The starting design was a nanobody (VHH) modelled against a nuclear transport factor 2 family protein from Cryobacterium. It sat with CDR1 and CDR2 on the target's N-terminal helices, while CDR3 reached from the first helix onto the neighbouring strands. All structures and outcomes here are computer predictions, based on how a model rated the interface, and none was measured.

Target: MPTNFDIARAYWDAEITRDLDAIMAFYRDDATFVAPGWNLQGHDAIRGFYANASDLYPGLEVAIVHETTSGAESAFEWQSVLITSAGIRYPLRGINCMTVIGGKFAAVRSFYDTAELTSA

Starting design: QVQLVETGGGLVQPGGSLRLSCAASGFDFSISSMGWARQVPGKGLEWVSYINLLDVANYQDSVKGRFTISRDNAKSTVYLQMNSLKPEDTAVYYCATRTVPVGRLGVKTSWGQGTQVTVSS

Computed backbone of the complex, before any changes:
């Protein structure tokens, strides 16, 4: 059985491709998603977050920095670079708190500082 | 050490089919994302398809509906079924595994040696 870490790593492998179908396969149909400026319920809403991110930042690099896991609950510290179509690179770091049930995300709460992105 | 060995390439007529295989060793295949890329003559390397541990697959638009990726965890093998082949599919096809790194940014990709697919009358 894959661990929560294995699931999260595979999810981020999908996110760096910006393939919305591959990304959304990691979410349960009734999943919740919270991030700065987003409070979402269900697949259609969550897909909207990733579609917006893909439009603004078609390029993405990610590294997992640290994991803390207790049963179905995990927190992952990450580092990333968001890359625009012009190739402008915006470093970002944060933490995702995830509930993993049956190999899929039931809940994601993402915490990062939006001030690290320029107001371009 | 990661080893990826591709087989199944060859010469085929337009409209024909081929099945590529990639035998993997040296890592935990069952939790890894596996994929295929191709090197078209005179162009750069391009991703064709990948499949993750949940068996979710993605395809380049130009092969969607014609190519099917699959995996067999018991055999540590990933497959690419290529149907309705066209001359523009002529390329060296590489098996790959790719992971988000731990501790620092970057993408770690391991490649096989490649197998030639030629679609020609």

Residues are numbered sequentially along each chain, without an antibody numbering scheme, and every substitution was made in the binder. In CDR1, I31 rested on target P2 and D6. In CDR2, N52, L53 and L54 gathered around target F26, V56 lay on A22 and A25, and Y50 and N58 hydrogen-bonded to T17 and D19, respectively. In CDR3, V100 packed between the target's first helix and the strand holding V62 and A63, and V102 touched target F5. Binder P101 and G103 formed backbone hydrogen bonds with target I64, and L105 lay across the strands.

The G103V mutant was predicted to bind worse than the starting design. Binder G103 had paired with the backbone of target I64, and with valine there the complex could not be modelled reliably. Glycine allows close approach and unusual backbone angles, and a branched side chain may have interfered with either.

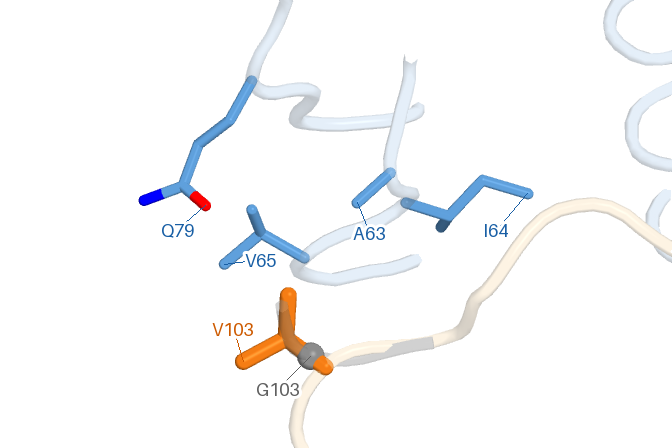
G103V near target A63, I64, V65 and Q79, with the old side chain in gray, the new one in orange and target residues in blue. The close-ups each come from a single predicted structure, whose polar contacts are dashed; the description keeps to bonds found in a majority of the models.

The L54G+V56N+P101T mutant scored below the starting design. It removed the leucine from target F26, put a polar amide where valine had met A22 and A25, and replaced the proline bonded to the I64 backbone. No trustworthy pose emerged. Lost hydrophobic packing was a plausible cause, but the three effects could not be separated.

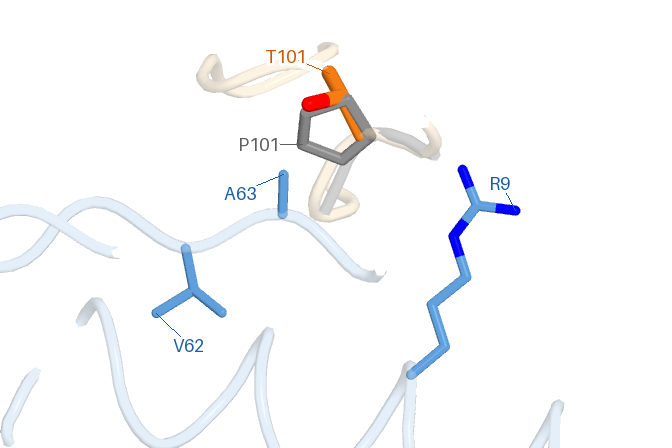
P101T with target R9, V62 and A63.

The V100I mutant was predicted to bind better and became the best design so far. Valine had packed on target W12, D13, V62 and A63, with backbone hydrogen bonds to R9 and D13. Isoleucine kept the packing on W12 and D13 and the bond to R9, but not the rest. Binder N52 also left target F26, and P101 lost its bond to I64. The extra carbon may have fitted better beside the tryptophan, although the contacts alone did not explain the gain.

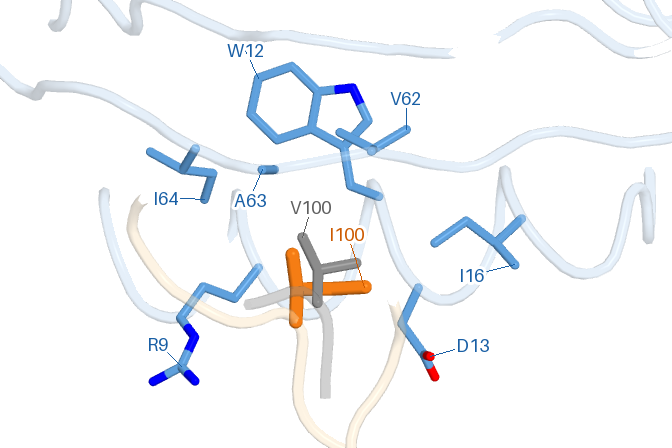
V100I among target R9, W12, D13, I16, V62, A63 and I64.

With V102I added, predicted binding was essentially unchanged. Valine now only grazed target F5 and I64, whereas isoleucine packed against F5. The firmer contact brought no clear benefit, and the substitution was not kept at this stage.

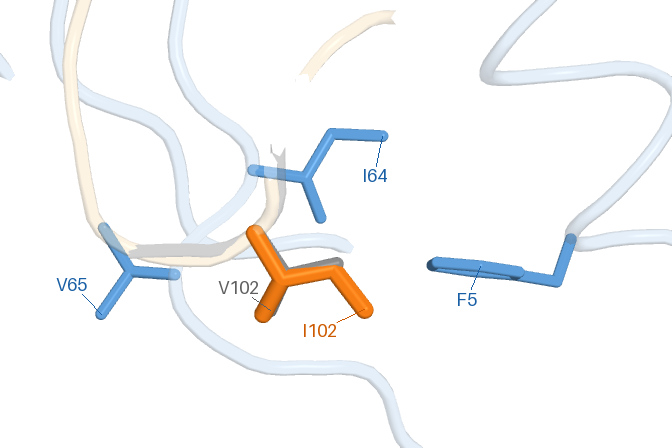
V102I beside target F5, I64 and V65.

R98S was predicted to diminish binding sharply. The arginine, in CDR3, had formed a salt bridge with target D13 on the first helix. Serine is uncharged and much shorter, and the mutant had no dependable pose. Loss of the charge pair may have been responsible, or the arginine may also have supported the loop's shape.

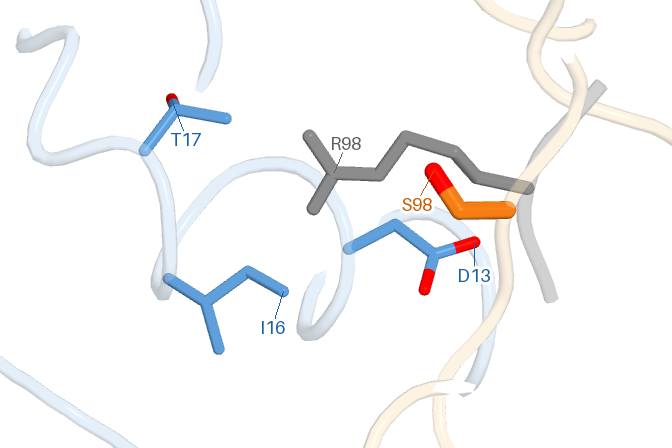
R98S facing target D13, I16 and T17.

The L105I mutant scored below the best design so far. Leucine had spread over target E61, V62, A63, Q79 and S80, while the isoleucine mutant could not be placed with confidence. The two side chains are equal in size and similarly hydrophobic, so this strand surface seemed sensitive to shape, perhaps to branching next to the backbone.

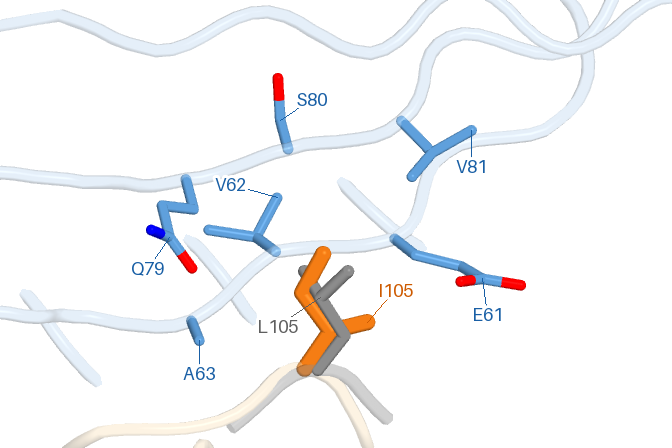
L105I over target E61, V62, A63, Q79, S80 and V81.

The G106M mutant was predicted to bind far worse. The CDR3 glycine had only brushed target V62, yet with methionine no reliable complex was obtained. There may have been no room for a long side chain, or the loop may have needed glycine's flexibility.

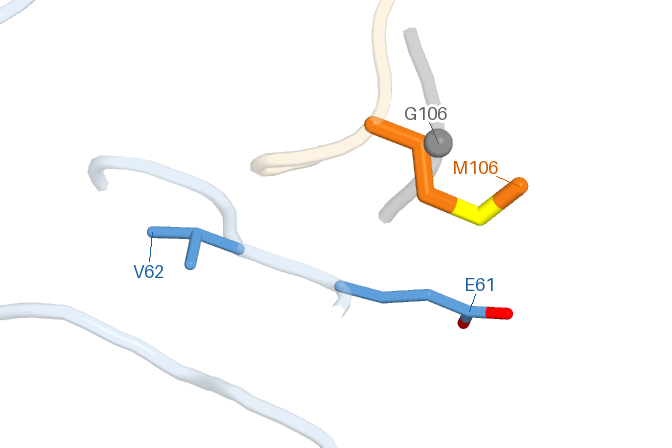
G106M near target E61 and V62, with the mutant laid onto the earlier design's pose.

D55G+N58F+V102I was predicted to boost binding, and all three substitutions were carried forward. Position 55 in CDR2 had no stable target contact before or after. At 58, asparagine's hydrogen bond to target D19 gave way to phenylalanine packing on D21, A22 and A25, where the small alanines offer a ring a shallow nonpolar surface. I102 packed on target F5 and R9. Binder N52, L53 and L54 gained contacts with target F26, I7 and G103, respectively, while V56 left A22 and L105 left S80. Since V102I alone had been neutral, the CDR2 changes probably contributed, but neither was isolated.

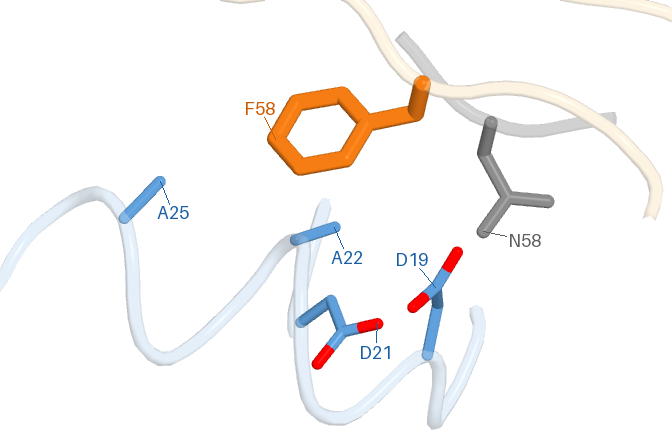
N58F with target D19, D21, A22 and A25.

For I100F, predicted binding was reduced relative to this new best design. Isoleucine had packed on target W12, D13 and I16. Phenylalanine kept the backbone bond to R9 and packed on R9, W12, I16, V62 and I64, but no longer on D13. In CDR2, N52 lost target F26 and F58 lost A25. The ring reached further but may have shifted the binder, suggesting that the site suited a medium-sized aliphatic group.

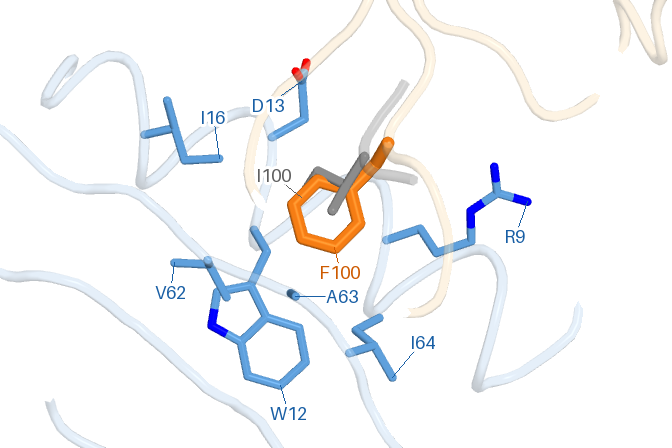
I100F among target R9, W12, D13, I16, V62, A63 and I64.

The L105P mutant scored far below the best design so far. Leucine had covered target E61, V62 and A63; proline touched E61, V62, Q79, S80 and V81. The wider spread of contacts did not account for the drop. Proline restricts the backbone and lacks an amide hydrogen, so, like isoleucine, it may have disturbed the way the loop lay on the strands.

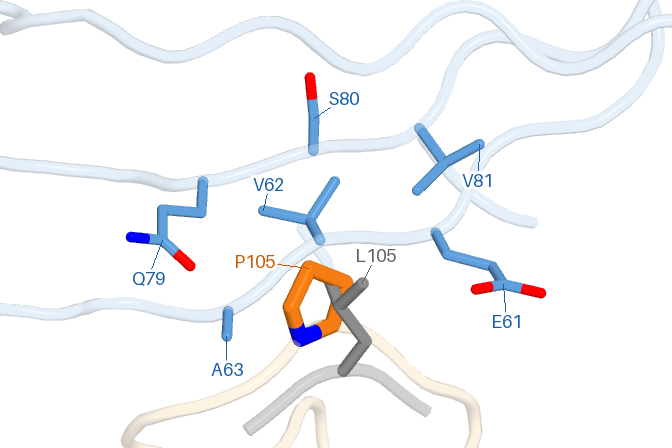
L105P over target E61, V62, A63, Q79, S80 and V81.

I31T+F58R+I102G was predicted to diminish binding greatly. I31 had rested on target D6, F58 on D21, A22 and A25, and I102 on F5 and R9. All three hydrophobic side chains were lost at once, and the mutant had no credible pose. Arginine might have paired with the nearby target aspartates, but no net benefit appeared, and no single substitution could be blamed.

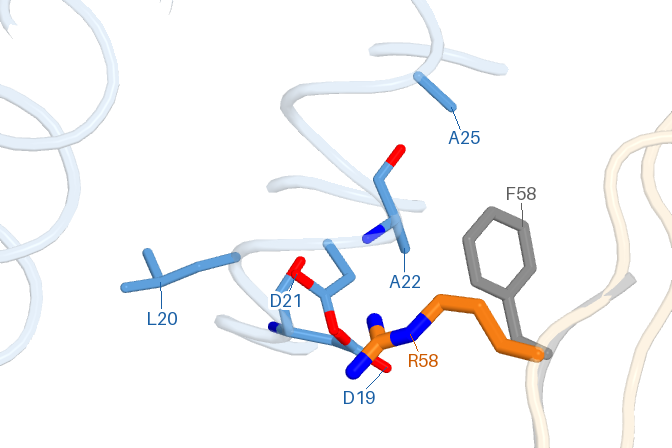
F58R near target D19, L20, D21, A22 and A25, with the mutant laid onto the earlier design's pose.

The I31Y mutant was predicted to bind much worse. Isoleucine had packed on target D6. Tyrosine kept that contact, reached M1 and P2, and hydrogen-bonded to the M1 backbone, while binder L53 lost target A10. Contacts with a probably mobile chain end may have been worth little, and the bulky ring may have eased CDR2 away from the helix.

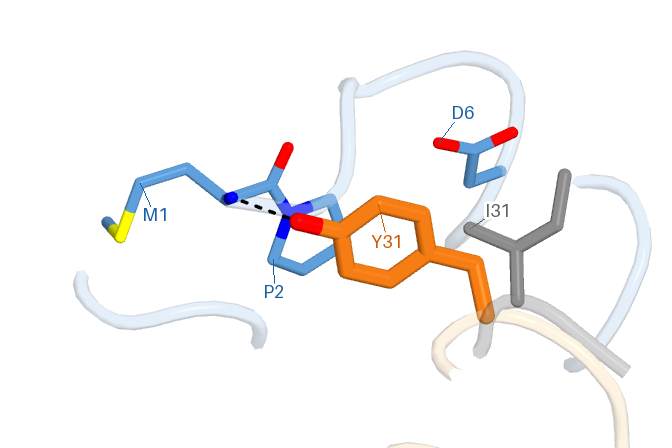
I31Y beside target M1, P2 and D6.

The Y50W+V56I+G103M mutant scored far below the best design so far. Y50 had packed on target A22, V56 had lightly touched A25, and binder G103 had bonded to the I64 backbone. With all three enlarged, the pose was uncertain. The result agreed with G103V in suggesting a need for glycine, although the CDR2 substitutions could also have contributed.

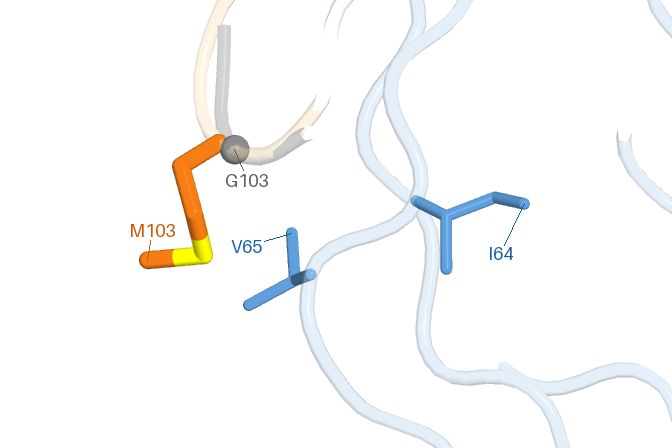
G103M next to target I64 and V65.

P101L was predicted to boost binding substantially and was carried forward. Proline no longer had a stable target contact, and leucine only skimmed R9, A63 and I64. The larger changes were nearby: binder T99 gained hydrogen bonds to target R9 and D13, and the I100 backbone gained one to D13. Meanwhile, R98 lost its salt bridge, and both R98 and I100 stopped packing on D13. Removing the rigid proline probably let CDR3 settle differently against the helix, in an arrangement that did not need the salt bridge.

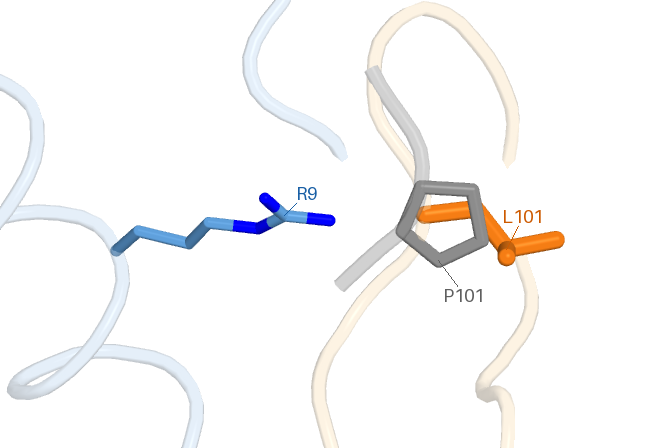
P101L with target R9.

With T99S+K108S+T109I, predicted binding stayed about level, and the substitutions were not retained. Serine kept threonine's hydrogen bond to target R9 but not the one to D13. Binder R98 bonded to the D13 backbone and I100 packed on D13 instead of I16, which may have compensated. Positions 108 and 109, at the end of CDR3, had no lasting target contact in either design.

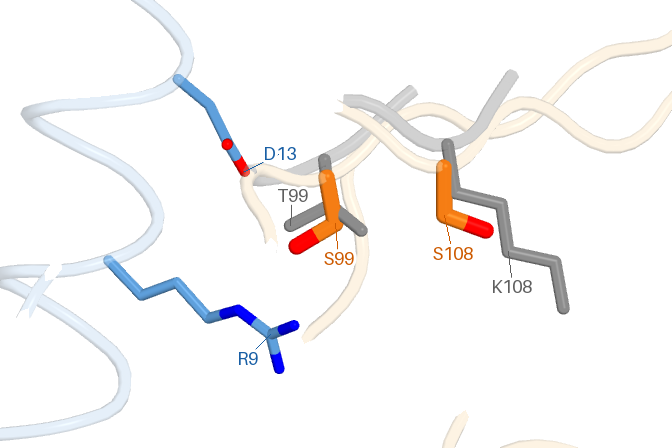
T99S and K108S, shown with target R9 and D13.

The best design overall carried D55G+N58F+V100I+P101L+V102I. It had a confidently modelled interface and was predicted to bind far better than the starting design.

Final design: QVQLVETGGGLVQPGGSLRLSCAASGFDFSISSMGWARQVPGKGLEWVSYINLLGVAFYQDSVKGRFTISRDNAKSTVYLQMNSLKPEDTAVYYCATRTILIGRLGVKTSWGQGTQVTVSS

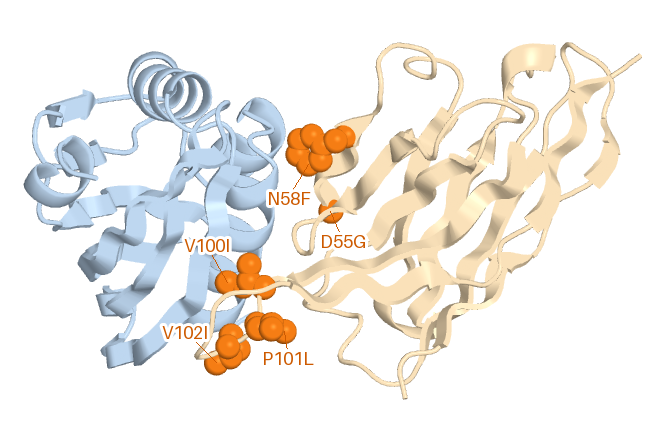
The whole final complex, with the target in pale blue, the binder in pale orange and side chains that differ from the start as orange spheres.

Taken together, the predictions favored a CDR3 that hydrogen-bonded to target R9 and D13, through a small hydroxyl residue at 99 and the backbone at 100. They favored isoleucine at 100 against W12 and I16, leucine over proline at 101, and valine or isoleucine at 102 beside F5. Along the target's strands, they favored glycine at 103 for backbone pairing with I64, leucine at 105 over E61 and V62, and glycine at 106. R98 was best retained, although its salt bridge was absent from the final model.

On the helical side, the favored design had I31 on target D6, N52, L53 and L54 around F26, Y50 bonded to D19, and F58 on D21 and A22, though support for F58 came only from combined substitutions. The predictions argued against aromatic rings at 31 and 100, isoleucine or proline at 105, larger residues at 103 and 106, and removing several hydrophobic side chains together. Additional contacts alone were a poor guide to predicted binding, which appeared to depend more on side-chain fit and loop shape.